# Redesigning an antibody Fv against the heme-degrading monooxygenase HmoA

The target is HmoA, a heme-degrading monooxygenase from Propionivibrio; the chain used here may be one domain of it.

Target sequence: MFKVILKRTVPAGKEKELLALVTQLRIGASGQEGYISGETLHNSAKPEEYVVISIWDSEKSWLDWLASEARIAVQTQIDELLGTPTICESYVYPHMTHTV

The binder is an antibody Fv, and residues are numbered sequentially along each chain, not by an antibody scheme.

Starting design: VH: QVQLQQSGAELMKPGASVKISCKSTGYIFAYYFTEWIKQRPGHGLEWIGEIFPGFGITNYNEKFKGKATFTADTSSNTAYMQLSSLTFEDSAVYYCARLVRYSKSDSSDYWGQGTSVTVSS VL: DIVMTQSPSSLSASLGGRVTITCKASQDIGHNVGWYQHRPGKGPRLLIHYFKKLQPGIPSRFSGGGSGRDYSFNISNLEPEDIATYYCLQYYSGTTFGGGTKLEIK

The predicted pose of the binder on its target:
């Protein structure tokens, strides 16, 4: 399991366009092997600060999506809309070893 | 046209550090992985690792962790690899490349011209 | 790390002939293998990706195949330009080159 957090700052008045583009990303990602789920949130105290949380079966599946033409096409439009870069953080579950 | 242009040859002493540059043109640098490959005489090609400049994602071959460090400057479309604590085994030709990476890609593969690093006392 | 065991390490063959180069992965890599040509004084060039997909502009006399852990690369109708070292590359988990095969043509 590989968890990705994408952070975006959304200028006032651009929320509807951003959410449409994020929906396009989610539709594209849902057709990718290894996609599990995604959700879009904004910070309750700072509503301009958006986060997408997505879950993949592996880092390979995430990196394959990251490098895909479909993602690049939509992410280009997001970058043009926002004028600021998307920030990406990725997480794995802590490794646990059990003696049999 | 996609092109990767690397910095020139380096003559270094053991224990020093070297930084190799790779300038990209003809594509949006921030949206693609830049790969680094070592070609040591008599040892073939070795993948060192990669950087995704848009998100600052780096992945290293375990063998090169602590030896190689990747950075990128998206304003100049330039990737960098620093090699630290140079030894004679670091003498090689180093390539940057944009490789076809995943099974469903229709993209082409692009390579820099290579940078020769020679470590001698 | 996934190890790619490439064989043979060198080949000598005649013009117009056929050669086969193999790579064995240390685990199943799900067809995530590419084949590269590296001629002296040139940069490496991708010939085949995803075990059998020919890159644009690469002649059909180059071919690939295999499954699981076992992959093959073939050159038919050998030409003088085919003098090079050939490498397999896995990209299933991380990235690993095979040891290479030097091809000479008599």
């Amino acid at each position: 399991m590989f968890k990705v957090i994408l952070k975006r700052t959304v200028p006032a008045g651009k929320e509807k366009e951003l959410l449409a583009l994020v929906t396009q990303l989610r539709i594209g990602a849902s057709g990718q092997e290894g996609y599990i789920s995604g959700e879009t949130l904004h910070n309750s105290a700072k509503p301009e600060e958006y986060v997408v949380i997505s879950i993949w079966d592996s880092e390979k599946s995430w990196l394959d999506w990251l490098a895909s033409e479909a993602r690049i096409a939509v992410q280009t439009q997001i970058d043009e809309l926002l004028g600021t870069p998307t920030i990406c953080e990725s997480y794995v579950y802590p490794h646990m070893t059990h003696t049999v | 046209q996609v092109q990767l242009q690397q910095s020139g040859a380096e003559l270094m002493k053991p224990g020093a550090s070297v930084k190799i540059s790779c300038k990209s043109t003809g594509y949006i640098f921030a949206y693609y992985f830049t790969e680094w490959i070592k070609q040591r005489p008599g040892h073939g090609l070795e993948w060192i690792g990669e950087i995704f400049p848009g998100f600052g994602i780096t992945n290293y071959n375990e063998k090169f962790k602590g030896k190689a460090t990747f950075t990128a400057d998206t304003s100049s479309n330039t990737a960098y690899m620093q090699l630290s604590s140079l030894t004679f085994e670091d003498s090689a030709v180093y390539y940057c490349a944009r490789l076809v990476r995943y099974s469903k890609s229709d993209s082409s593969d692009y390579w820099g011209q290579g940078t020769s690093v020679t470590v001698s006392s | 790390d996934i190890v790619m065991t490439q064989s043979p390490s060198s080949l000598s063959a005649s013009l117009g002939g056929r050669v086969t180069i193999t790579c064995k992965a240390s685990q199943d890599i799900g067809h995530n293998v590419g084949w590269y040509q590296h001629r002296p004084g040139k940069g490496p060039r991708l010939l085949i990706h995803y075990f059998k997909k020919l890159q644009p502009g690469i002649p059909s006399r180059f071919s690939g195949g295999g499954s699981g852990r076992d992959y093959s690369f073939n050159i038919s109708n050998l030409e003088p330009e085919d003098i090079a070292t050939y490498y397999c590359l896995q990209y299933y988990s991380g990235t690993t080159f095979g040891g290479g095969t030097k091809l000479e043509i008599k």

The site is mostly one face of target helix, with oily residues (Leu63, Leu66, Ala67, Ile72) set among charged ones (Lys60, Asp64, Glu69, Asp79). Strand residues Leu6 and Cys88 and loop residue Thr86 lie beside it. At the start, the heavy chain made nearly all the contacts, and light Tyr92 packed against target Lys60.

All structures and binding effects described here are computed predictions, not laboratory results.

## Heavy CDR-H2 and the oily patch

The first design combined three heavy-chain swaps, p.Phe55Val, p.Arg101Tyr and p.Lys104Leu. Predicted affinity decreased sharply, so the starting design remained the working design. Heavy Phe55 in CDR-H2 had packed on target Leu6, Trp62, Leu66, Thr86 and Cys88. In CDR-H3, Arg101 only grazed Leu63 and Lys104 had no steady contact. The model could not place the variant reliably, so its new contacts can't be read. Valine's smaller, non-aromatic side chain probably filled the patch less well, though the three swaps were not separated.

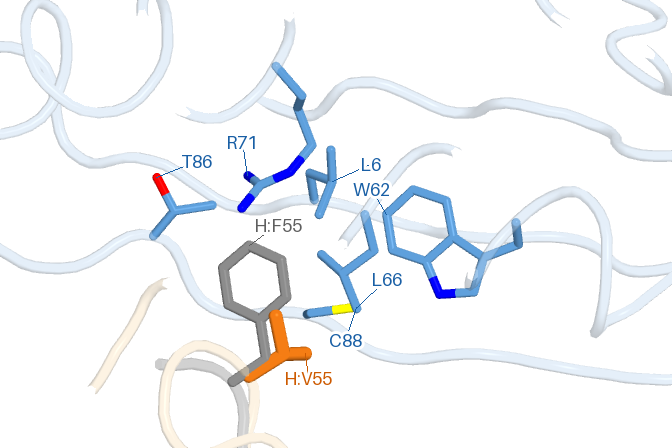
Heavy p.Phe55Val laid onto the earlier design's pose, near target Leu6, Trp62, Leu66, Arg71, Thr86 and Cys88; old side chain gray, new one orange, target residues blue. Throughout, dashed lines are the polar contacts of just the one model drawn; only those that persist from model to model count as bonds in the text.

Next came heavy p.Ile28Lys (CDR-H1) with heavy p.Ser105Glu (CDR-H3). Predicted affinity increased, and this became the working design. Neither original residue had a steady target contact. Afterwards Lys28 lightly touched target Thr76, while the Glu105 side chain packed on Ser68 and Glu69 and hydrogen-bonded to Glu69's backbone. Heavy Tyr31 also reached Gln75, and Tyr32 gained a hydrogen bond to Glu69. Against that, Phe33 lost Leu63, Tyr102 lost Ser68 and Ser107 lost its hydrogen bond to Glu69. The new polar contacts may have outweighed the cost of placing Glu105 near the like-charged Glu69.

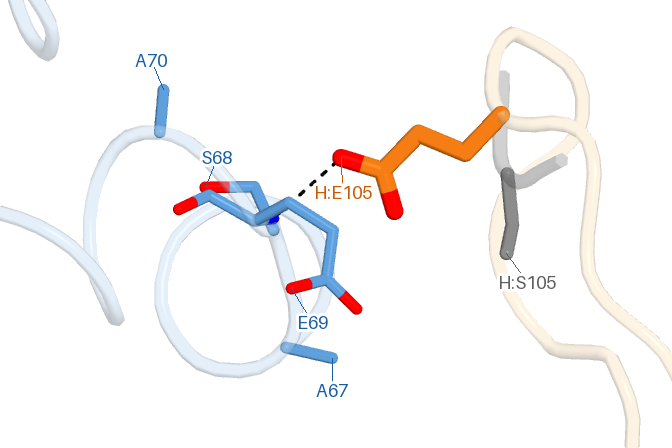
Heavy p.Ser105Glu with target Ala67, Ser68, Glu69 and Ala70.

Heavy p.Phe33Arg, p.Phe52Asn and p.Gly54Arg were then tried together. Predicted affinity decreased by a wide margin, and the working design stood. Phe33 (CDR-H1) had packed on target Leu66 and Ala67, and Phe52 (CDR-H2) on Leu66; Gly54 had no steady contact. No dependable placement came back for the variant. A likely reason is that charged and polar side chains suit this oily surface poorly.

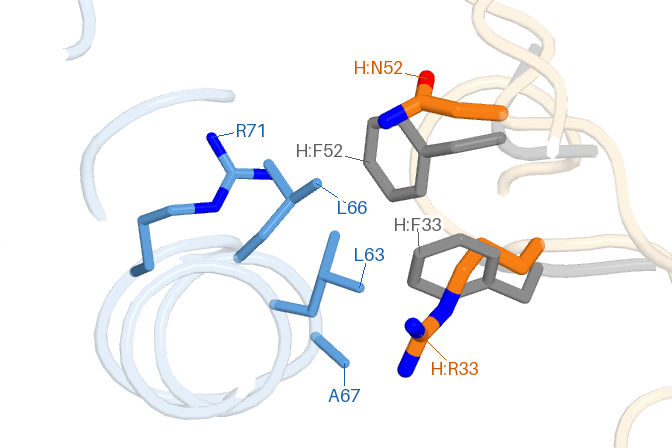
Heavy p.Phe33Arg and p.Phe52Asn laid onto the earlier design's pose, with target Leu63, Leu66, Ala67 and Arg71.

The following design joined heavy p.Phe55Tyr to two light-chain swaps, p.Phe51Ala (CDR-L2) and p.Tyr92Ser (CDR-L3). Predicted affinity increased, and the trio was carried forward. Heavy Tyr55 still packed on target Leu66, Thr86 and Cys88 but gave up Leu6 and Trp62. Light residue 51 had no steady contact before or after. Light Tyr92 had packed on Lys60 and bonded to it through its backbone; Ser92 made only slight contact there. On balance contacts were lost, so they don't explain the gain.

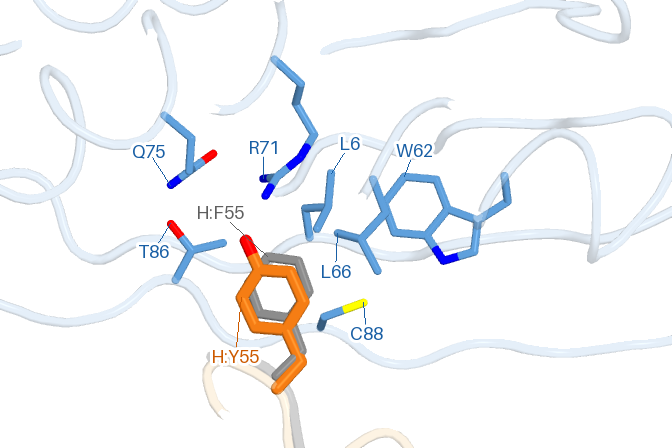
Heavy p.Phe55Tyr with target Leu6, Trp62, Leu66, Arg71, Gln75, Thr86 and Cys88.

## The tyrosines of CDR-H1 and CDR-H3

Heavy p.Tyr31Gly and p.Tyr55Gly were combined with light p.Tyr91Leu. The result was a steep decrease in predicted affinity, and the working design was kept. Heavy Tyr31 had packed on target Ile72, Gln75, Thr76 and Asp79, with a hydrogen bond to Asp79. Heavy Tyr55 had covered Leu66, Thr86 and Cys88, and light Tyr91 had offered a backbone hydrogen bond to Lys60. The variant's pose was too uncertain to interpret. Glycine has no side chain to replace either heavy tyrosine's packing, which probably contributed.

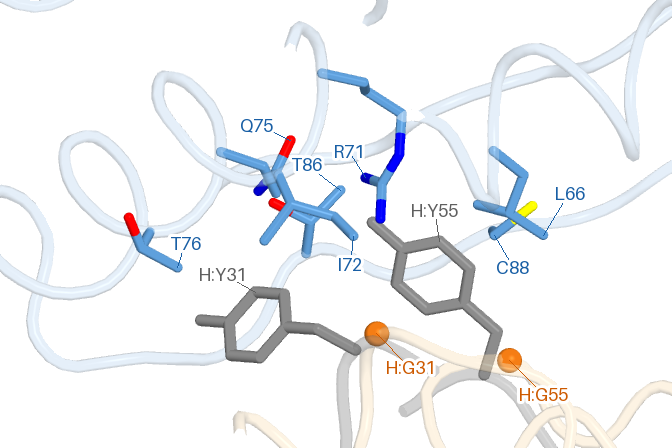
Heavy p.Tyr55Gly and p.Tyr31Gly laid onto the earlier design's pose, with target Leu66, Arg71, Ile72, Gln75, Thr76, Thr86 and Cys88.

Another heavy-chain trio followed: p.Tyr32His, p.Arg101Pro and p.Tyr102Asp. Predicted affinity decreased severely, leaving the working design in place. Tyr32 had packed on target Glu69 and Ile72 and hydrogen-bonded to Glu69; Tyr102 had packed on Asp64, which Arg101 just brushed. Contacts in the variant could not be assigned with confidence. Asp102 would bring a negative charge towards Asp64, a plausible part of the problem.

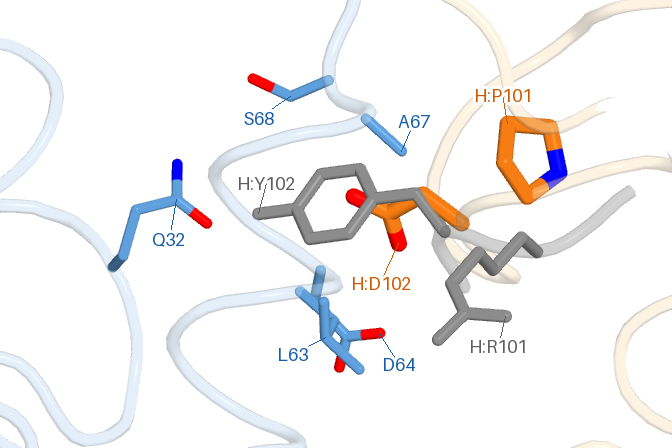
Heavy p.Tyr102Asp and p.Arg101Pro with target Gln32, Leu63, Asp64, Ala67 and Ser68.

With heavy p.Ala30Lys, p.Val100Asn and p.Arg101Ile, predicted affinity increased, giving a new working design. Ala30 had made no steady contact, whereas Lys30 formed a salt bridge with target Asp79. Residue 100 had no steady contact in either form. Arg101 had only skimmed Asp64; Ile101 made a backbone hydrogen bond to Lys60. Heavy Tyr55 also gained a hydrogen bond to Arg71, while Lys28 lost its contact with Thr76. The opposite charges of Lys30 and Asp79 offer a reasonable explanation, but the swaps were not tested singly.

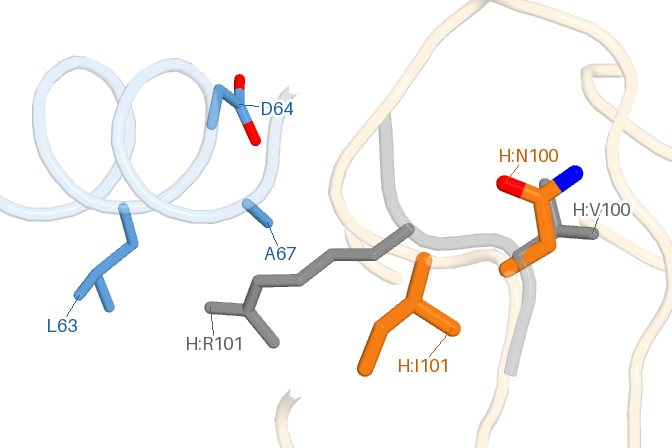
Heavy p.Arg101Ile and p.Val100Asn with target Leu63, Asp64 and Ala67.

## Where the heavy and light chains meet the helix

One design paired heavy p.Phe33Ile with light p.Tyr91His and p.Ser92Asp. Predicted affinity decreased drastically, and the working design was retained. Heavy Phe33 had packed on target Leu63, Leu66 and Ala67. Light Tyr91 had bonded to Lys60 through its backbone, with Ser92 lightly touching the same lysine. The variant had no reliable pose. Isoleucine is oily but lacks phenylalanine's flat ring, so weaker packing is a fair guess.

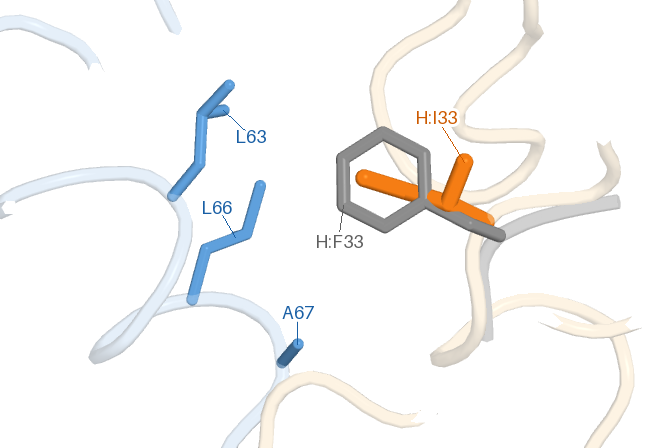
Heavy p.Phe33Ile laid onto the earlier design's pose, with target Leu63, Leu66 and Ala67.

Heavy p.Tyr55Arg and p.Ile57Asn were joined by light p.Ser92Lys. Predicted affinity again decreased greatly, so nothing was carried forward. Heavy Tyr55 had packed on target Leu66, Thr86 and Cys88 and hydrogen-bonded to Arg71; Ile57 had slight contact with Trp62 and Leu66, as light Ser92 had with Lys60. The new arrangement could not be modelled securely. Arg55 and Lys92 would each approach a target residue of the same charge, which may have hurt.

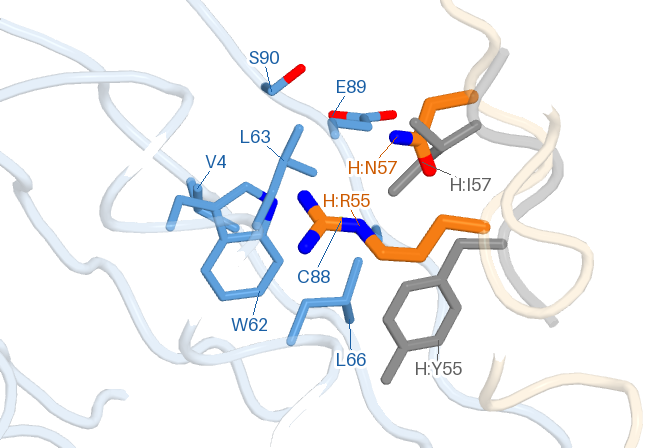
Heavy p.Tyr55Arg and p.Ile57Asn laid onto the earlier design's pose, with target Val4, Trp62, Leu63, Leu66, Cys88, Glu89 and Ser90.

Heavy p.Phe52Gln, p.Tyr102Lys and p.Lys104Arg came next. Predicted affinity decreased sharply, and the working design was unchanged. Gln52 still packed on target Leu66. Tyr102, however, had packed on Lys60, Leu63, Asp64 and Ala67, and Lys102 only grazed Asp64. Lys104's salt bridge with Glu33 gave way to light contact between Arg104 and Glu33 and Asp64. Lys28 regained Thr76, but Phe33 lost Leu63, Tyr55 lost its bond to Arg71 and Ile101 its backbone bond to Lys60. Loss of the broad aromatic surface at 102 was probably costly.

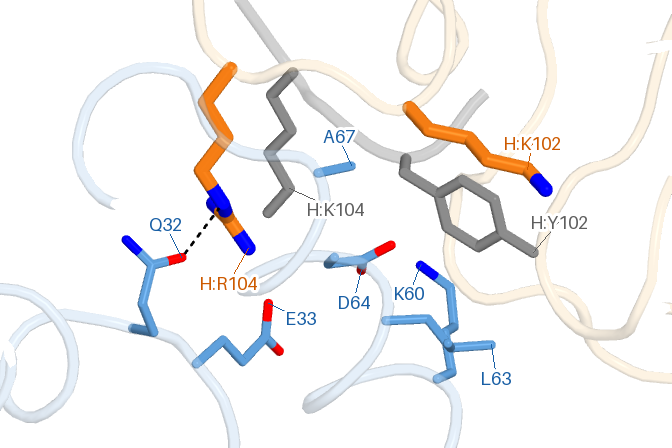
Heavy p.Tyr102Lys and p.Lys104Arg with target Gln32, Glu33, Lys60, Leu63, Asp64 and Ala67.

Heavy p.Tyr32His, p.Phe33Ile and p.Phe52Tyr were then combined. Predicted affinity decreased plainly, and the working design held. His32 kept target Ile72 but lost both the packing and the hydrogen bond to Glu69. Ile33 merely brushed Leu63, where Phe33 had also covered Leu66 and Ala67. Tyr52 kept Leu66 and added a hydrogen bond to Arg71. Heavy Asn59 bonded to Glu59 and light Tyr91 packed on Lys60, but heavy Tyr102 lost Asp64 and Ala67. The gains apparently did not make up for the lost aromatic packing.

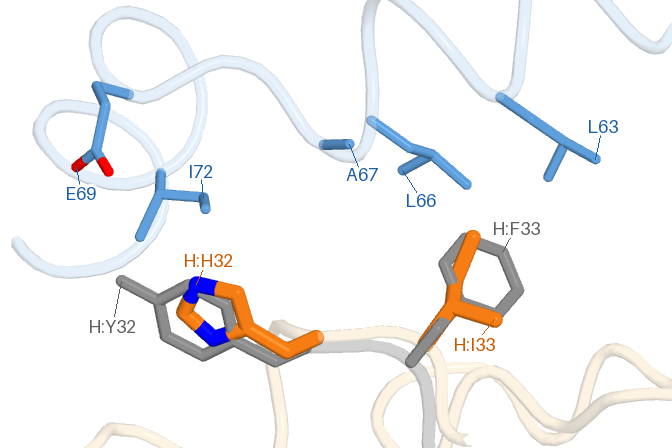
Heavy p.Tyr32His and p.Phe33Ile with target Leu63, Leu66, Ala67, Glu69 and Ile72.

With heavy p.Tyr31Phe and p.Phe52Met, predicted affinity decreased plainly, and neither swap was kept. Phe31 held target Ile72, Thr76 and Asp79 and added Gln75, but without a hydroxyl it lost the hydrogen bond to Asp79. Met52 still packed on Leu66, and Tyr55 gained a hydrogen bond to Gln75. The missing bond at Asp79 is a likely factor, though Met52 may have contributed.

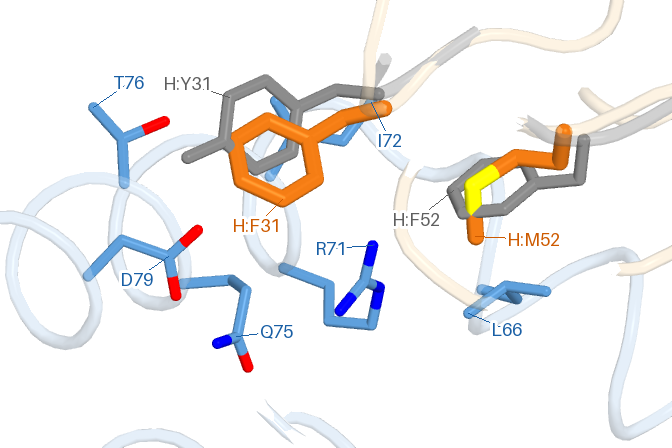
Heavy p.Tyr31Phe and p.Phe52Met with target Leu66, Arg71, Ile72, Gln75, Thr76 and Asp79.

## The light-chain edge

Three light-chain swaps were made together: p.Gly30Arg (CDR-L1), p.Ala51Ser and p.Ser92Asp. Predicted affinity stayed about the same, and the working design was not replaced. Arg30 formed a salt bridge with target Glu33, where Gly30 had made no steady contact. Residue 51 remained without one, and Asp92 touched Lys60 as lightly as Ser92 had. The contacts alone don't show why the added salt bridge brought no net gain.

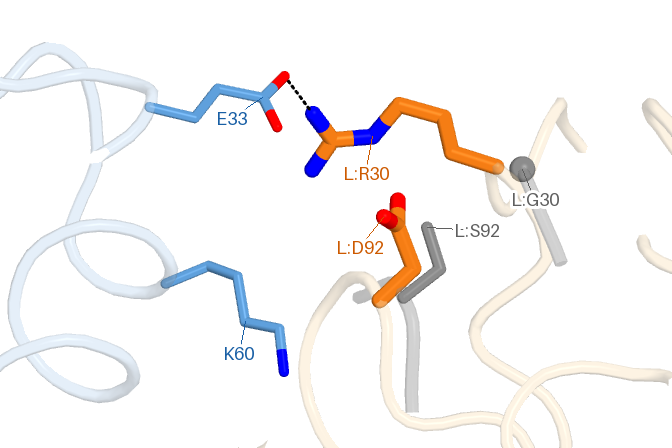
Light p.Gly30Arg and p.Ser92Asp with target Glu33 and Lys60.

## All three heavy-chain loops

Heavy p.Tyr31His, p.Tyr55Phe and p.Tyr102Thr touched one position in each loop. Predicted affinity decreased very sharply, and the working design survived. Tyr31 had packed on target Ile72, Thr76 and Asp79 and bonded to Asp79; Tyr55 had covered Leu66, Thr86 and Cys88 and bonded to Arg71; Tyr102 had spanned Lys60, Leu63, Asp64 and Ala67. The variant's contacts were too uncertain to use. Thr102 is much smaller than tyrosine and Phe55 lacks a hydroxyl, so both packing and polar contacts may have suffered.

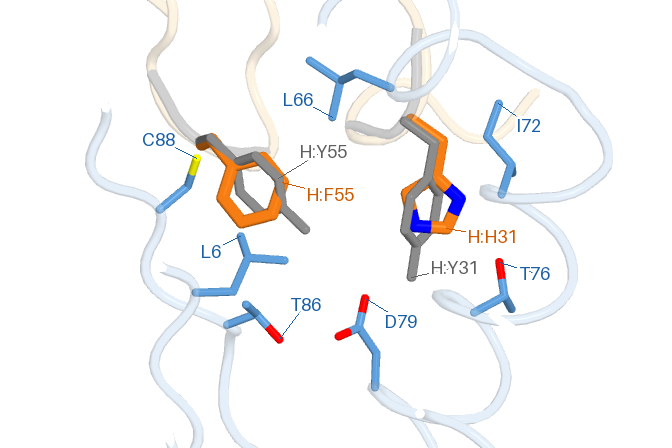
Heavy p.Tyr55Phe and p.Tyr31His laid onto the earlier design's pose, with target Leu6, Leu66, Ile72, Thr76, Asp79, Thr86 and Cys88.

Heavy p.Lys30Ala and p.Ile101Pro were tested with light p.Ala51His. Predicted affinity decreased plainly, and the working design stayed. Ala30 lost the salt bridge to target Asp79, and Pro101 lost the backbone hydrogen bond to Lys60; light His51 made no steady contact. Heavy Phe33 and Tyr102 both lost Ala67, and light Tyr91 lost its backbone bond to Lys60. Light Asn32 did bond to Lys60, but heavy Asp106 now sat near like-charged Glu69. Proline has no backbone NH to donate, and alanine has no charge, which fits the two direct losses.

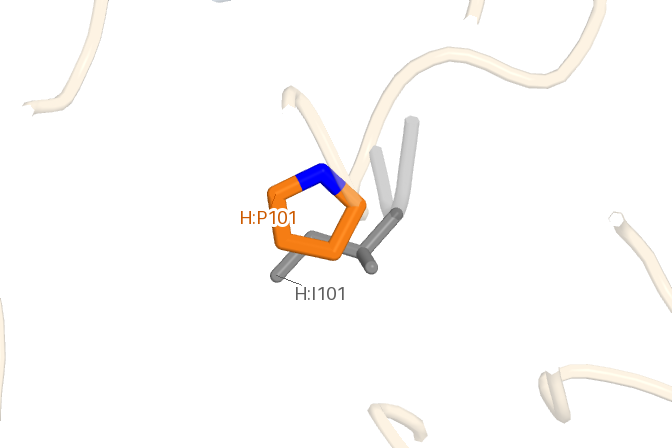
Heavy p.Ile101Pro, with no target residue close enough to be drawn.

## What this target wants from a binder

The best design overall was the one that introduced heavy Lys30, Asn100 and Ile101 on top of the earlier gains. Its predicted affinity was far higher than that of the starting design.

Final design: VH: QVQLQQSGAELMKPGASVKISCKSTGYKFKYYFTEWIKQRPGHGLEWIGEIFPGYGITNYNEKFKGKATFTADTSSNTAYMQLSSLTFEDSAVYYCARLNIYSKEDSSDYWGQGTSVTVSS VL: DIVMTQSPSSLSASLGGRVTITCKASQDIGHNVGWYQHRPGKGPRLLIHYAKKLQPGIPSRFSGGGSGRDYSFNISNLEPEDIATYYCLQYSSGTTFGGGTKLEIK

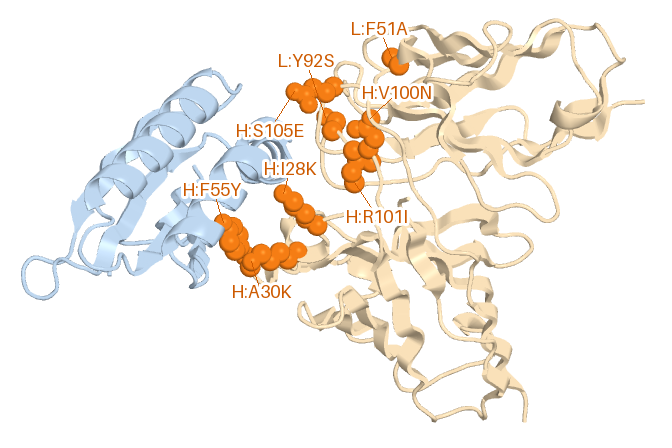
The whole final complex, target pale blue and binder pale orange, with side chains that differ from the start as orange spheres.

The predictions favor a heavy chain that lays aromatic side chains over the oily helix face and places polar or charged groups at its rim. Phe33 covers target Leu63, Leu66 and Ala67; arginine and isoleucine there appeared only in weaker designs. Tyr102 spans Lys60, Leu63, Asp64 and Ala67, and aspartate, lysine and threonine all came with sharp losses. At 55, an aromatic ring able to hydrogen-bond looks best, while valine, glycine and arginine fared badly in combination.

Tyr31 and Tyr32 seem to need both ring and hydroxyl, to pack near Ile72 and bond to Asp79 and Glu69. Lys30 suits Asp79, and Lys104 suits Glu33. Position 52 is less clear: several replacements still packed on Leu66, but always in weaker designs. Ile101 helps through its backbone, so proline is a poor choice. Glu105 arrived with a gain but is not among the main contacts of the final design.

The light chain contributes less, chiefly Tyr91's backbone bond to Lys60, and small residues at 51 and 92 were tolerated. Avoid shrinking the central aromatics, putting charge into the oily patch, or setting like charges together without a compensating contact. Since most swaps were tested in groups, these are leanings, not isolated effects.